# A Minibinder at the Surface of NinB

The target was the NinB protein from Pseudomonadota.

Target sequence: MTHFILRPENARDRMAAAWHFACQFLELGKAARVEVRELLPKRSIEQNARLWALLTDISQQVEWPVDGKLQRLAPEEWKDVFTAALTKHQRVAQGIDGGFVMLGARTSRMTVAEMCDLQTLIEAFGAERGVQWSDLHFKERRVA

Starting minibinder: STEALLASIIDLAETIINLAILVIEAIEAGNPEYREEIENREKLIPFLTKQLRRLIRKYRRRQQ

Backbone model:
Amino acid sequence: MTHFILRPENARDRMAAAWHFACQFLELGKAARVEVRELLPKRSIEQNARLWALLTDISQQVEWPVDGKLQRLAPEEWKDVFTAALTKHQRVAQGIDGGFVMLGARTSRMTVAEMCDLQTLIEAFGAERGVQWSDLHFKERRVA
Amino acid sequence: STEALLASIIDLAETIINLAILVIEAIEAGNPEYREEIENREKLIPFLTKQLRRLIRKYRRRQQ
Repeated sequence: MTHFILRPENARDRMAAAWHFACQFLELGKAARVEVRELLPKRSIEQNARLWALLTDISQQVEWPVDGKLQRLAPEEWKDVFTAALTKHQRVAQGIDGGFVMLGARTSRMTVAEMCDLQTLIEAFGAERGVQWSDLHFKERRVA
Repeated sequence: STEALLASIIDLAETIINLAILVIEAIEAGNPEYREEIENREKLIPFLTKQLRRLIRKYRRRQQ
């Protein structure tokens, strides 16, 4: 599948290229399908990747009480803990027995602002416990 | 929960795919300013893939 990415500085030229590409099918007596979608913000994608680095750092350095005993949780378990803490007023499903059932949060569908809030919560929690952050997207400059 | 584990698997898979797309877009742009972005994204993909494989194994164990 061929993609044409439009940006304000090149949109007319890229649309012209897309048009000429589509015309190749029409010249052969075929139909062409054109889809236009909003390009995902780079910031949102990088935030989702950064989230997993933060969760991994927490998982390796912080113990959490489970059934009365301190344990280390996996990164995905910490994701559930933090998303529940952030979204408890926004995402609660009514339980059959009058309790509340927490639904699994899809962090890839969070807004940039919501992800910023989530990561701020995680960083504050880790700072209180002396966590050392391995920031993968800011690691080692290349040495020439 | 199993539902939360599945949500995390899907989130990781989507993030990995979108990172790969961003790498390709940065290469196509050819702008020297994107070199650091490409390198950072290239480091993140193997890390996230490792997490995704671990979660898939965890999910399969729960389905026994």

All structures and binding outcomes here were predicted from a modelled interface, not measured.

## Charged contacts on the two helices

The first step, R41D, was computed to be strongly unfavorable. On binder helix 2, R41 had formed a salt bridge with target E46 while lying near target K42. Aspartate presumably turned the attraction to E46 into repulsion, although the variant could not be placed reliably. The starting sequence remained the working design.

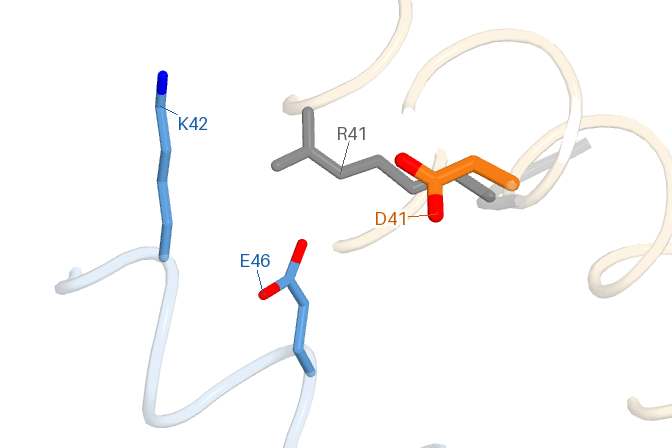
R41D laid onto the earlier pose near target K42 and E46, with the old side chain gray, the new one orange and target residues blue. In every panel, a dashed line is a polar contact in that particular model; the text goes by what most predictions agree on, which may be fewer bonds.

With A7R+E14Q, the modelled interaction became much weaker. Both helix 1 residues had met target R106, A7 by packing and E14 through a salt bridge, and E14 had also hydrogen-bonded to target S108. No dependable binding mode emerged, but adding a cation and removing an anion beside an arginine could each have been costly.

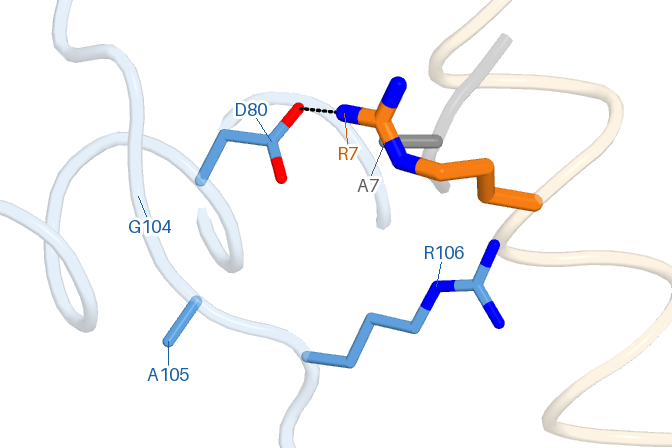
A7R with target D80, G104, A105 and R106.

L22Q+R54K was inferior by the score. Binder L22 had rested against target K42 and I45, and binder R54 had paired with target E76. Glutamine is less suited to nonpolar packing, while lysine keeps the charge but offers fewer hydrogen bonds than arginine. The new contacts were uncertain, and neither substitution could be singled out.

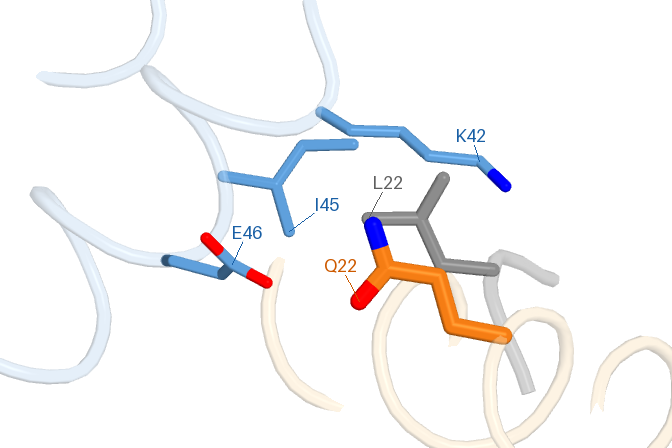
L22Q beside target K42, I45 and E46.

E14L+Y34W was expected to hurt considerably. Leucine could supply neither the salt bridge to target R106 nor the hydrogen bond to target S108. Binder Y34 had only grazed target K42, so the lost glutamate seemed the likelier cause, though the variant's placement was unresolved.

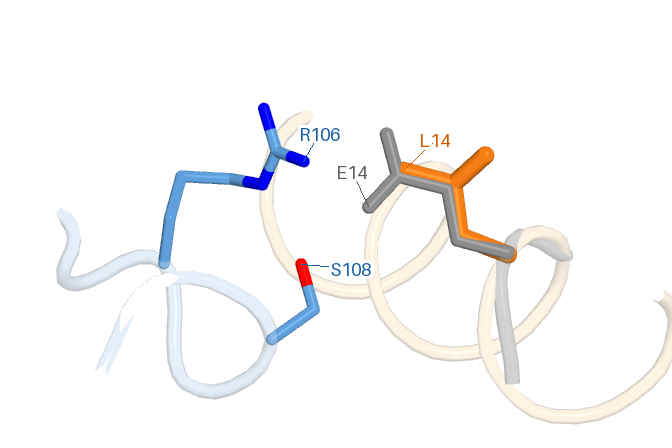
E14L superimposed on the earlier pose, with target R106 and S108.

S8T+E14K weakened the modelled interaction sharply. Binder S8 had lain against target W52 and hydrogen-bonded to target K79, and threonine retained a hydroxyl. Lysine, however, reversed the charge facing target R106. No reliable structure confirmed a repulsion, but this result and the earlier E14 variants together suggested a need for an acid there.

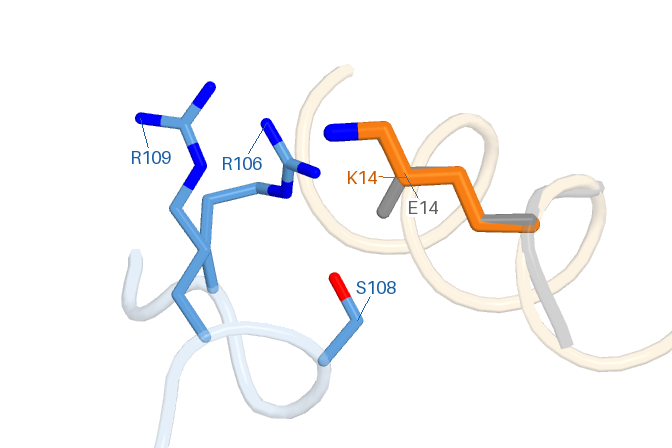
E14K overlaid on the earlier pose, with target R106, S108 and R109.

## The surface around target W52

A7R+F47Q was computed to be unfavorable against the still unchanged working design. On binder helix 2, F47 had covered target W52, A53, T56 and L136. Glutamine may have been too polar for that patch, and arginine may have been repelled by target R106, but the complex was too uncertain to tell.

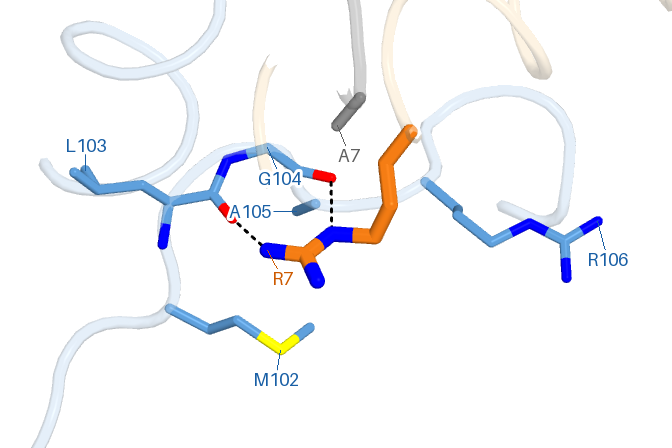
A7R alongside the target segment from M102 to R106.

The modelled interaction also weakened with S8F+F47S. Phenylalanine at binder position 8 could not hydrogen-bond to target K79, and serine at 47 offered little nonpolar surface. Any benefit from a new ring near target W52 apparently failed to compensate, and no clear binding mode was found.

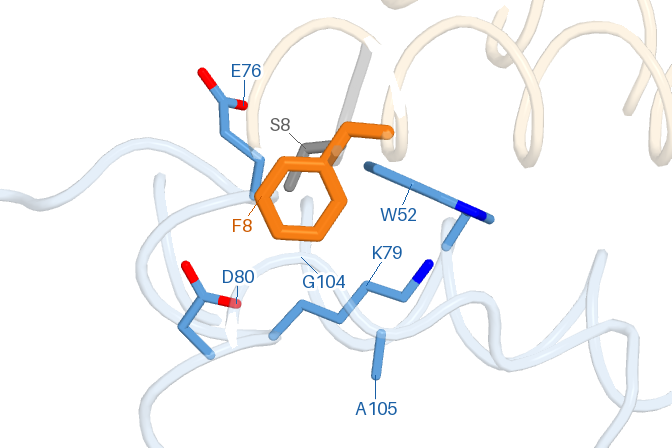
S8F among target W52, E76, K79 and D80.

By the score, F47Y+L48Y was inferior. Binder L48 had fitted against target A49 and W52, next to the patch under binder F47. Both substitutions added bulk and a hydroxyl, which closely packed helices may not have accommodated, although the resulting geometry was unreliable.

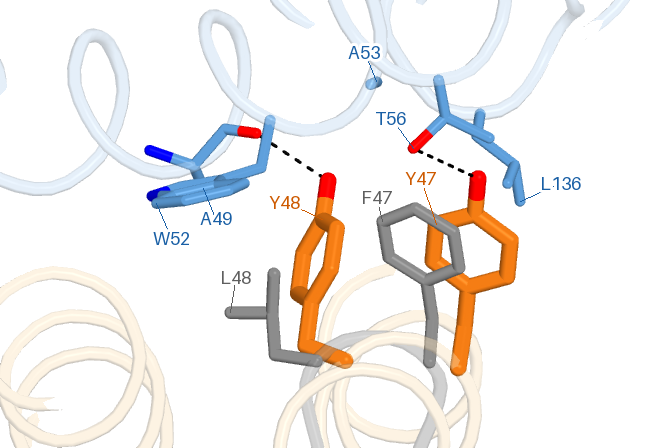
L48Y and F47Y facing target A49, W52, A53, T56 and L136.

S8N+E37D was computed to be favorable and became the working design. Binder N8 preserved the packing against target W52 and the hydrogen bond to target K79. The shorter D37 made no steady contact, possibly easing the repulsion between binder E37 and target E46. Elsewhere, binder D11 and T15 gained hydrogen bonds to target N48, while D11 lost its salt bridge to target R106 and its bond to the backbone of target T107. Binder I10 also lost contact with R106. The gain could not be assigned to either substitution alone.

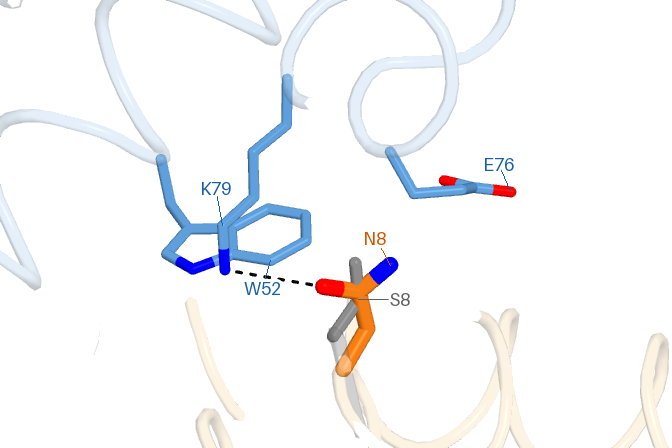
S8N with target W52, E76 and K79.

## Helix 1 and the target arginines

A7D+I17D strengthened the modelled interaction and was carried forward. Neither binder position had a steady contact in the preceding design. Afterward, D7 packed against target R106, D17 formed a salt bridge with target R37, and binder I21 reached target H3. Both new carboxylates thus lay near arginines, suggesting better charge complementarity along helix 1.

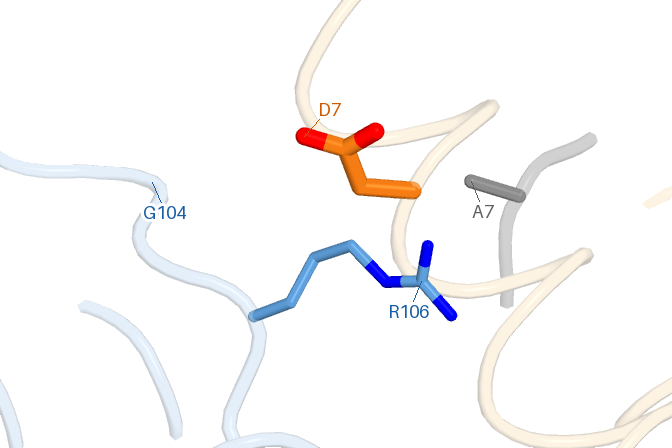
A7D near target G104 and R106.

The next step, I10D, was expected to help and joined the working design. Binder I10, by then back against target R106, had offered only nonpolar contact, whereas aspartate formed a salt bridge with it. This lone substitution gave the clearest evidence that R106 favored an acidic partner, even though binder D37 now came close to the like-charged target E46.

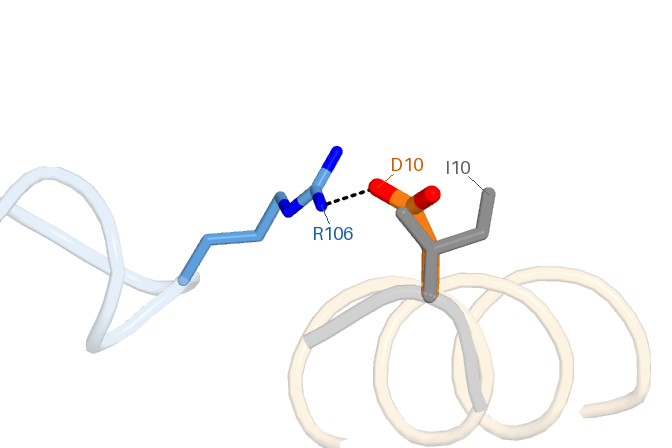
I10D beside target R106.

## Helix 2 along the central target helix

R41D+E42L was inferior by the score and was not kept. Binder position 41 exchanged its salt bridge with target E46 for a like-charge approach, the probable source of the penalty. Binder position 42 had no steady contact before or after. New contacts from binder D11 to target T107 and S108 evidently did not offset the loss.

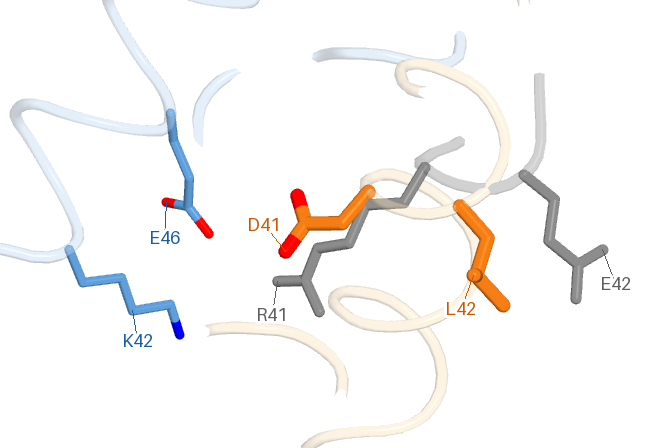
R41D and E42L with target K42 and E46.

Y34D+R41D+F47V was superior by the score, and all three substitutions entered the working design. Binder D34 gave up the tyrosine's marginal contact with target K42. Binder D41 packed against target E46 despite their like charges, and V47 retained only target A53 from the phenylalanine's broad patch. Salt bridges from binder D37 to target R141 and from binder K58 to target E77 disappeared.

These changes did not explain the improvement. A smaller, still nonpolar residue at 47 may have let the helix settle differently. R41D had been unfavorable alone and with E42L, so its cost was apparently either dependent on context or outweighed here.

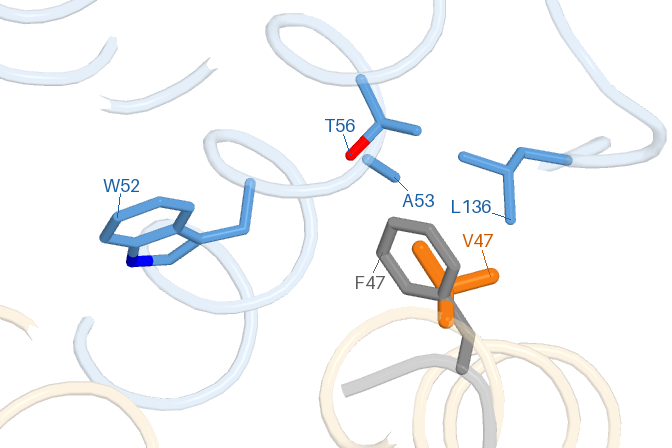
F47V opposite target W52, A53, T56 and L136.

## Contacts around target I45, A49 and E76

For N18K+L55Y, the computed effect was strongly unfavorable. Binder N18 had lain against target I45, and binder L55 against target E76. Lysine added positive charge to a helix that faced target arginines, and tyrosine may have crowded the site at E76. Both explanations remained tentative without a trustworthy complex.

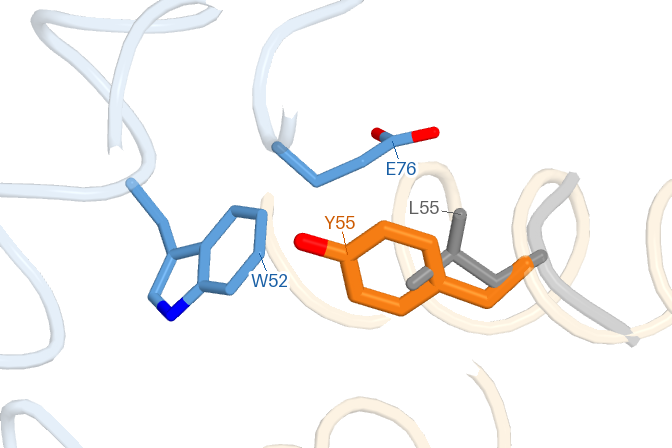
L55Y laid onto the earlier pose, with target W52 and E76.

D17A+L22E+L55F left the modelled interaction far weaker. Alanine removed the carboxylate paired with target R37, glutamate put a charge where leucine had packed against target K42 and I45, and phenylalanine enlarged the side chain at target E76. The binder's position was poorly defined, and any of the three could have contributed.

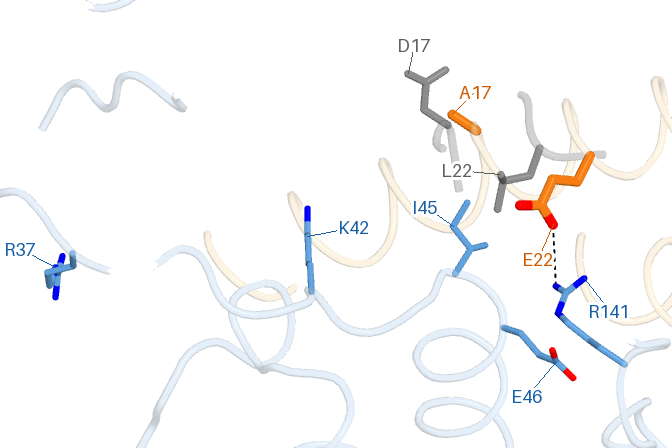
L22E and D17A with target R37, K42, I45, E46 and R141.

E14R+L44I was expected to hurt greatly. In the working design, binder E14 had touched target R37 and formed salt bridges with target R106 and R109, so an arginine there probably faced repulsion. Binder L44 had packed against target A49, R50 and L136, a fit that isoleucine's different branching might have disturbed. The new contacts could not be established.

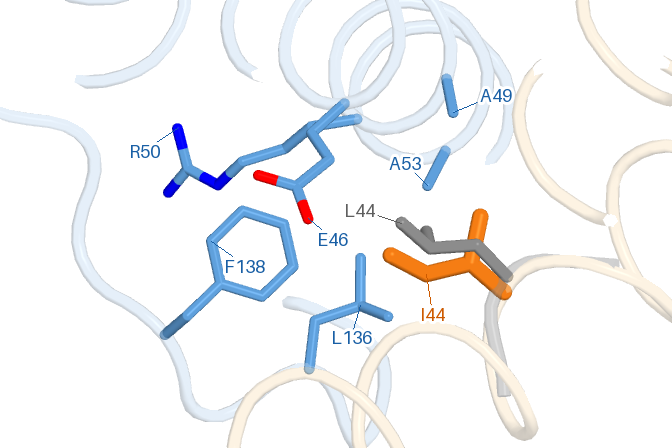
L44I overlaid on the earlier pose, with target A49, R50, L136 and their neighbors.

## The interface as a whole

The best design carried A7D+S8N+I10D+I17D+Y34D+E37D+R41D+F47V. It had a confidently predicted interface and was far superior to the start by the score.

Final minibinder: STEALLDNIDDLAETIDNLAILVIEAIEAGNPEDREDIENDEKLIPVLTKQLRRLIRKYRRRQQ

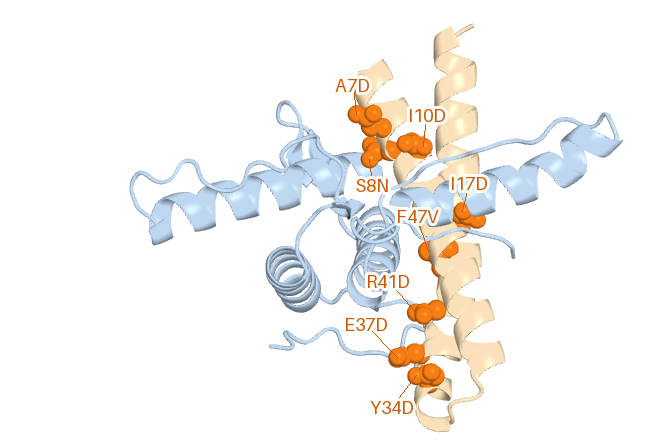
The final complex, with the target pale blue, the binder pale orange and side chains that differ from the start as orange spheres.

The predictions favored an acidic helix 1, with binder D10 and E14 paired with target R106, E14 also with target R109, and D17 with target R37. Polar side chains supplied hydrogen bonds nearby: binder N8 to target K79, D11 to target N48, W52 and S108, and T15 to target N48.

Aliphatic side chains carried much of the packing. Binder L12 and L48 met target W52, L19 and L22 met target I45, L44 met target A49 and L136, and V47 met target A53. At the end of helix 2, the basic R54 and K58 paired with target E76, with binder L55 packed alongside.

The predictions disfavored designs that replaced binder E14, added positive charge at 7 or 18, made 22 or 47 polar, or put aromatic rings at 8, 48 or 55, although all of these lessons came from combined substitutions. An acid at binder position 41, facing target E46, was favored only in the company of Y34D+F47V.